# Shaping a minibinder for a Pseudoalteromonas periplasmic protein

Our target is the periplasmic component of an ABC-type amino acid transport/signal transduction system from Pseudoalteromonas, or possibly one domain of it. The site combines an exposed strand edge with a largely hydrophobic surface bordered by charged residues.

Here is the target: MSNQRADALLNQGHVDIALNYSGILIAGIYRSQSVVSYENVVVSLKKSNFTINSIYDLATKSVLAFQNAPAYLPKEFGHNLENLRGYKEVFNQQAQIHHLMAGWVDTIILDRRIFLHYLKEYQKTNATKDFVIHAIFPPAARPAYFNNDLLRQQFDKGLANIIQSGEYRTIMLNLDKQYTQRDFTRF

And here is our 66-residue starting binder: MEEEKEIESIFKKISEKIQDFLAKLPGKEELLVKFDKKNQTIRITFESEETEKKYKKEIKKFFKSL

Every structure and outcome you will meet is computed, and none is measured. Each step changes the template, meaning the best design so far. Changed residues are always the binder's, and the partners they touch are the target's.

## The first helix and the strand edge

We begin with I7Y/I10Q/F63L. I7 rests on target L19, V36 and R142, I10 on V35, Y168 and I171, and F63 on L150. The combination is predicted to be harmful, and no reliable pose emerges. Added bulk and polarity may suit this greasy surface poorly.

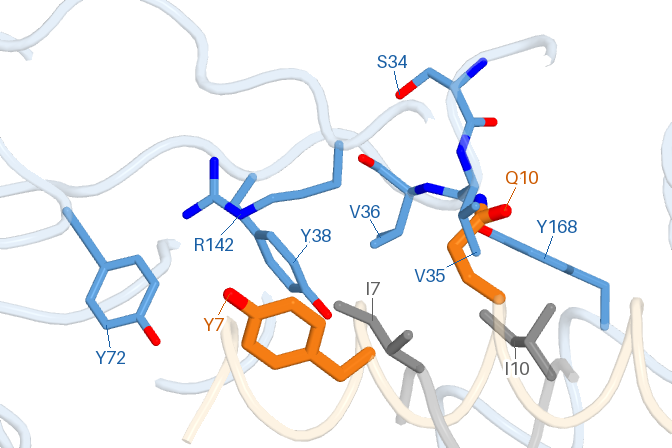
I10Q and I7Y are overlaid on the template's pose near target V35, V36 and Y168, with old side chains gray, new ones orange and target residues blue. Here and below, any dashes link polar atoms that lie close in one sampled model; the discussion ignores those that don't recur across predictions.

Next comes I18P/Q40N. I18 touches target Q154 and F155, while Q40 pairs its backbone with L19 and leans on N20. The modelled interface deteriorates, leaving the binder's placement uncertain. Proline lacks a backbone NH and may disrupt the helix this far along it.

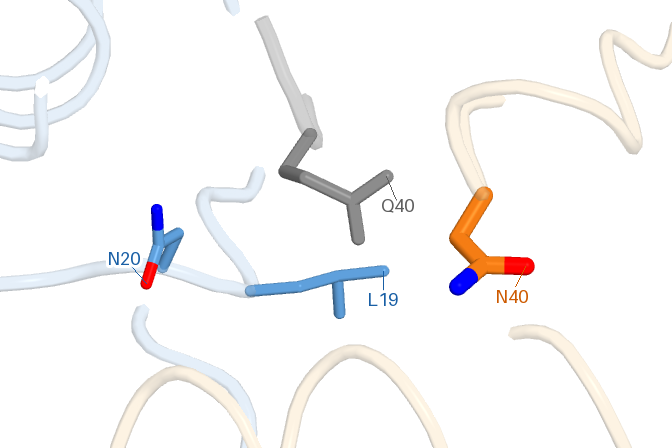
Q40N is overlaid on the template's pose beside target L19 and N20.

Now consider E6S/Q40R. E6 forms a salt bridge with target R113, hydrogen-bonds to Y38 and touches M172 and L175; Q40 pairs with L19. This step is predicted to be harmful, with no dependable pose. Little serine may surrender those contacts without replacing them.

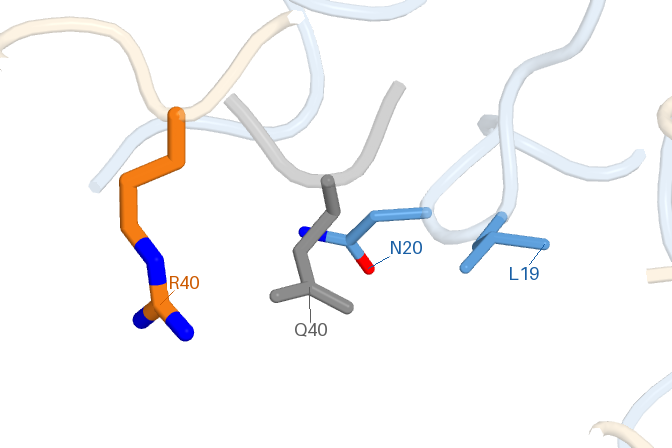
Q40R is laid onto the template's pose near target L19 and N20.

In E3R/E6Y/S9D/Q40I, the two glutamates bridge to target R142 and R113, S9 grazes I171 and L175, and Q40 adjoins L19. The modelled interface deteriorates, and the binder cannot be placed with confidence. One suspect is repulsion between the new arginine and target R142.

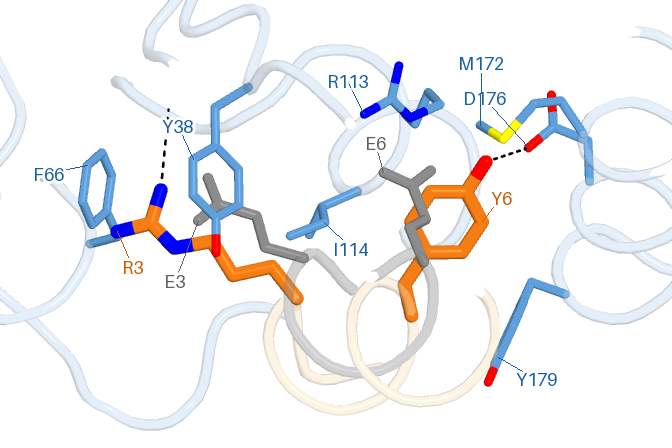
E6Y and E3R appear with target Y38, R113 and M172.

## The N-terminal loop and the helix flanks

Still on the starting design, we try M1N/E2D/S9A/K64G. Binder M1 lies against target F66 and Y72, and E2 against Q93, I114 and Y118. S9 brushes I171 and L175, and K64 has no lasting partner. The modelled interface improves, so this becomes the template. N1 hydrogen-bonds to the backbone of target Q67, while D2 keeps a hydrogen bond to Y118 and adds others to Q93 and Y179. Short polar side chains may fit well here, though no single change can take the credit.

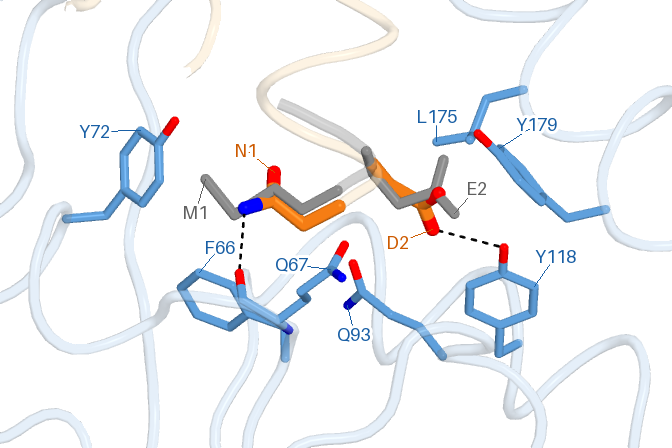
E2D and M1N appear with target Q67, Q93, Y118 and Y179.

What about E3N/K13L/K60L? E3 bridges to target R142 but sits near the like-charged D111. K13 bridges to E167 while touching I162 and I171, and K60 meets L150. The set is predicted to be helpful, and we carry it forward. The pose shifts: binder N3 rests on Y38, L13 retains I162 and I171, and L60 spreads across L150, L151 and Q154. Less repulsion and broader nonpolar packing plausibly outweigh the lost salt bridges.

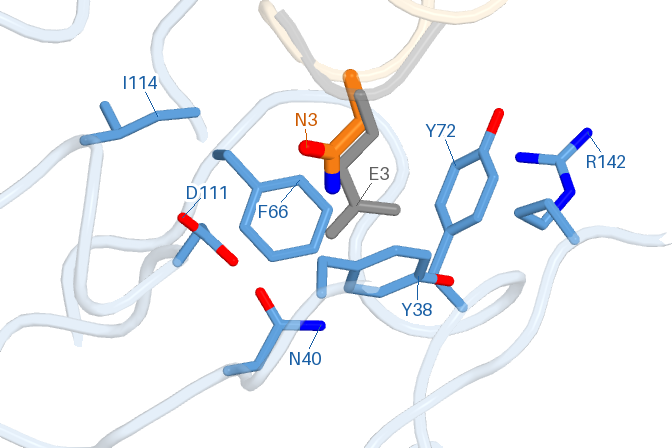
E3N is shown among target Y38, D111 and R142.

With L13E/R43N, we change the leucine on target I162 and I171 and an arginine that hydrogen-bonds to the backbone of G13 and H14. The modelled interface deteriorates sharply, and no trustworthy pose remains. Glutamate may be repelled by target E167, and asparagine may lack arginine's reach.

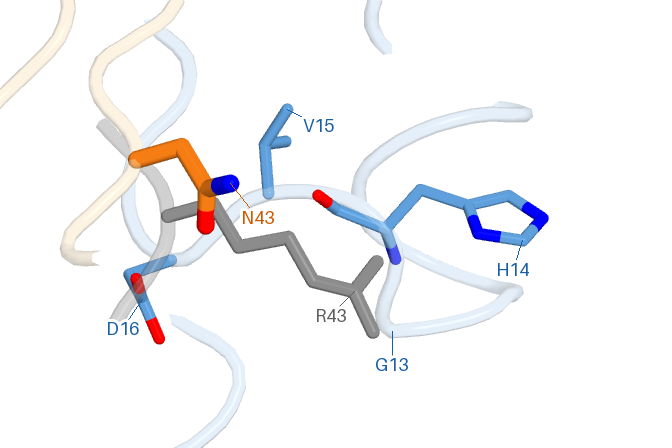
R43N is shown beside target G13, H14, V15 and D16.

Take E6K/A9G/F11W/L66R. E6 still bridges to target R113, A9 skims I171 and L175, F11 touches L19, and L66 covers F155, G158 and I162. These changes are predicted to be very harmful. Without a credible pose we can only infer why: lysine could repel R113, and arginine brings charge to a nonpolar patch.

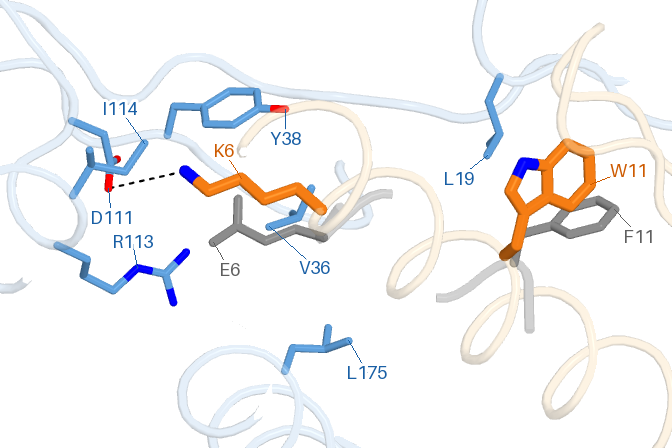
E6K and F11W appear with target L19, V36 and R113.

## The turn beside the paired strand

In N39L/I44L/L60N, N39 leans on target R5, I44 bonds through its backbone to D16, and L60 covers L150, L151 and Q154. The modelled interface deteriorates greatly. L39 and L44 keep those partners, but N60 hardly reaches L150, and binder F63 loses I17. Reduced packing by the second helix seems the likeliest cause.

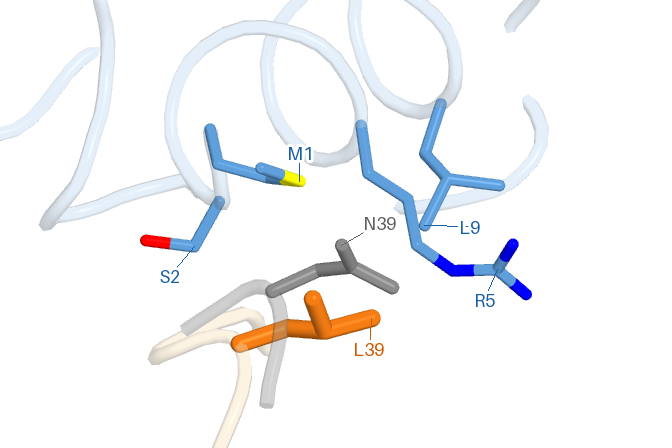
N39L is drawn near target R5 and L9.

Then we have E4R/I7L/N39I/I42S. E4 grazes target M1, I7 touches L19, V36 and R142, N39 meets R5, and I42 pairs with the backbone of D16 and I17. The step is predicted to be strongly harmful, with the pose unresolved. Serine favors strands less than isoleucine does, which may loosen the pairing.

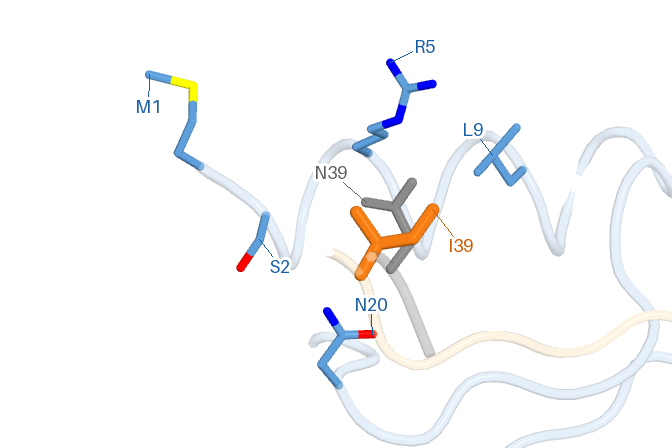
N39I is drawn near target R5, L9 and N20.

## The start of the first helix

Our next step is K5L/E6P. K5 sits near the like-charged target R182, and E6 bridges to R113 while touching V36, M172 and L175. The modelled interface improves greatly, giving us a new template. L5 settles against I114 and H117, P6 against R113, M172 and L175, and binder N3 leaves Y38 to hydrogen-bond with H117. Leucine probably exchanges repulsion for packing, while proline, often comfortable at the start of a helix, may orient the preceding loop.

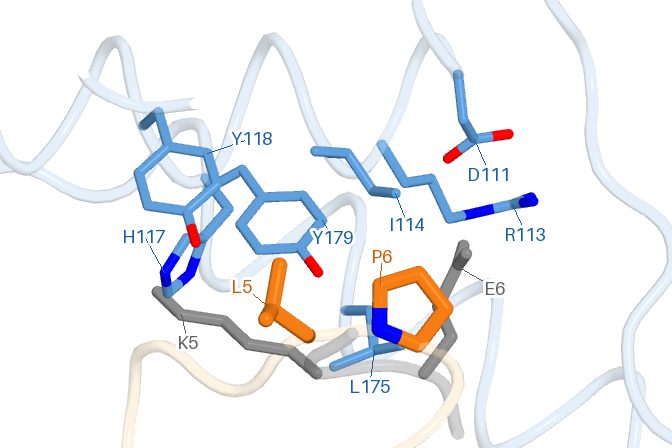
E6P and K5L appear with target R113, I114, H117 and L175.

From there we try L5F/I10S/T41D/I42V. L5 touches target I114 and H117, and I10 nestles among V36, Y168, I171 and M172. T41 contacts A6, V15 and A18, and I42 pairs with D16 and I17. Together they are predicted to be very harmful. F5 keeps its partners, but S10 reaches only V35, while D41 and V42 merely graze the strand. Both helix packing and strand pairing appear to suffer.

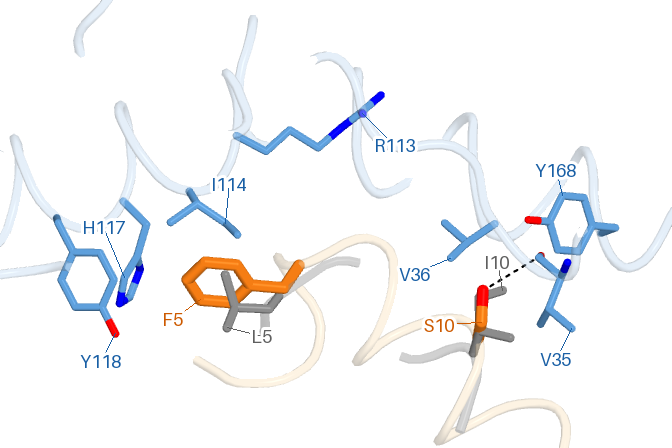
L5F and I10S appear with target V35, V36, H117 and Y168.

P6V/L60V replaces the proline on target R113, M172 and L175 and the leucine on L150, L151 and Q154. Here the modelled interface deteriorates markedly. V60 keeps the same partners and V6 trades R113 for V36, but binder N3 loses its hydrogen bonds to H117. That fits a loop-positioning role for proline, without proving it.

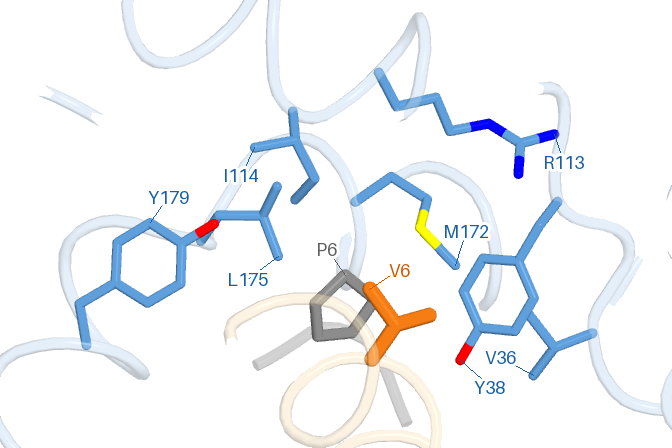
P6V is shown among target V36, R113, M172 and L175.

Now look at I7R/F11Y/L13A/L66Y. I7 and F11 share target L19, L13 touches I162 and I171, and L66 covers F155, G158 and I162. This set is predicted to be severely harmful and yields no convincing pose. Burying arginine while trimming L13 would plausibly spoil the helix's hydrophobic face.

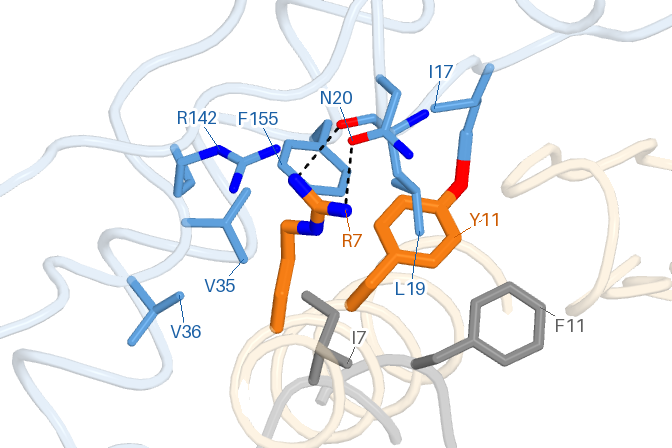
I7R and F11Y appear with target L19, V36 and R142.

## The interface rim and the strand

In N1L/D2Q/R43A, N1 and D2 only brush target Q178, with D2 also near K120, while R43 hydrogen-bonds to the backbone of H14. The modelled interface deteriorates. L1 reaches Y72 and Q67, and Q2 gains partners including Y38, N40 and D111, but binder N3 loses its bonds to H117 and A43 keeps only V15. The losses may outweigh the gains.

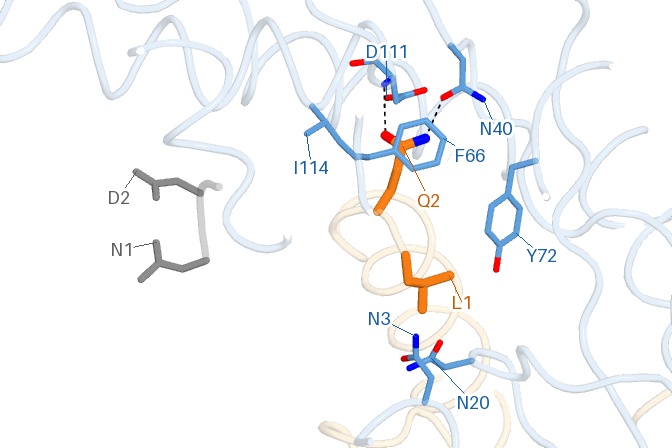
D2Q and N1L appear near target N40, Y72 and D111, with the template laid onto the new pose.

Consider N1G/L60F/G64N. N1 grazes target Q178, L60 covers L150, L151 and Q154, and G64 skims the helix around K157. The trio is predicted to be harmful. G1 has no stable partner, yet F60 keeps leucine's partners and N64 adds hydrogen bonds to Q154, G158 and N161. The contacts do not explain this outcome.

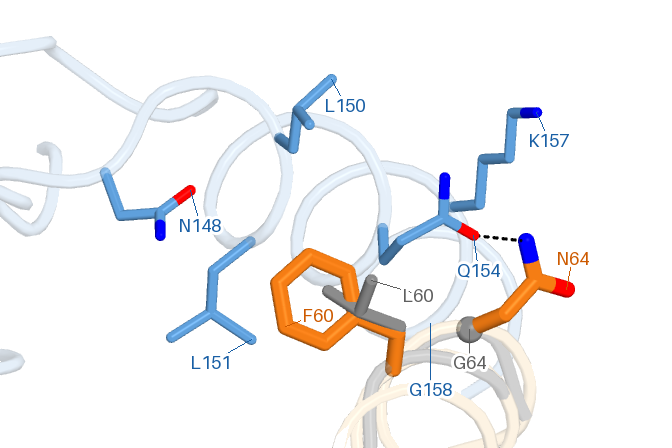
L60F and G64N appear with target L150, L151, Q154 and K157.

For L13F/Q40E/T41Y/I44H, recall that L13 touches target I162 and I171, Q40 and I44 bond through their backbones to L19 and D16, and T41 contacts A6, V15 and A18. The modelled interface deteriorates substantially. In a shifted pose, F13 adds E167, E40 loses N20, Y41 meets L9 and A18, and H44 pairs with H14 and V15. Binder N3 also loses contacts with H117. Larger strand residues may be pushing the binder out of position.

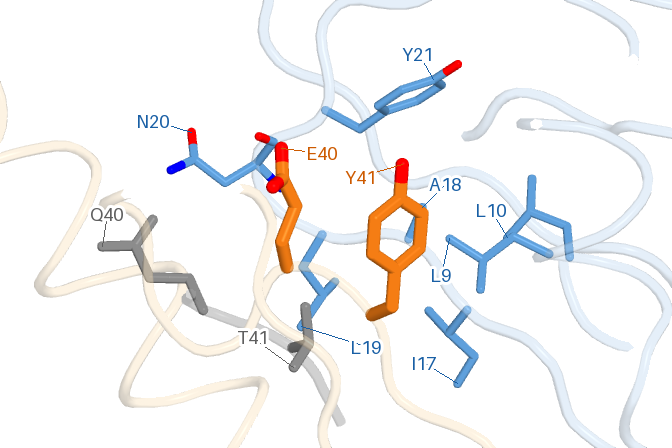
T41Y and Q40E appear with target L9, A18, L19 and N20.

## The whole interface

The best design comes from the K5L/E6P step and also carries M1N/E2D/S9A/K64G and E3N/K13L/K60L. Its modelled interface is confidently placed and greatly improves on the start.

Its sequence is: NDNELPIEAIFKLISEKIQDFLAKLPGKEELLVKFDKKNQTIRITFESEETEKKYKKEILKFFGSL

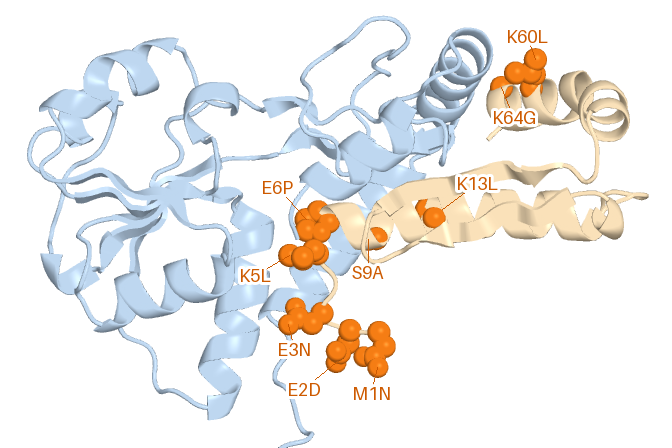
The final complex shows the target in pale blue and the binder in pale orange, with side chains that differ from the start as orange spheres.

So what does this target want? Changes always come in groups here, so individual preferences remain inferences. The predictions favor a hydrophobic helix face, with binder I7, I10, F11 and L13 covering target L19, V36, I162 and I171. They favor nonpolar side chains at binder 60, 63 and 66 around target L151 and F155. Binder residues 40 to 44 supply backbone pairing, ideally with compact T41, hydrophobic I42 and long R43. Near the N-terminus, the predictions favor polar N3 and hydrophobic L5 against target H117, followed by proline.

They disfavor charged or small polar residues on the hydrophobic patches, proline deep in the helix, and extra bulk along the paired strand. Salt bridges at the rim appear negotiable, and added contacts alone do not guarantee better predicted binding.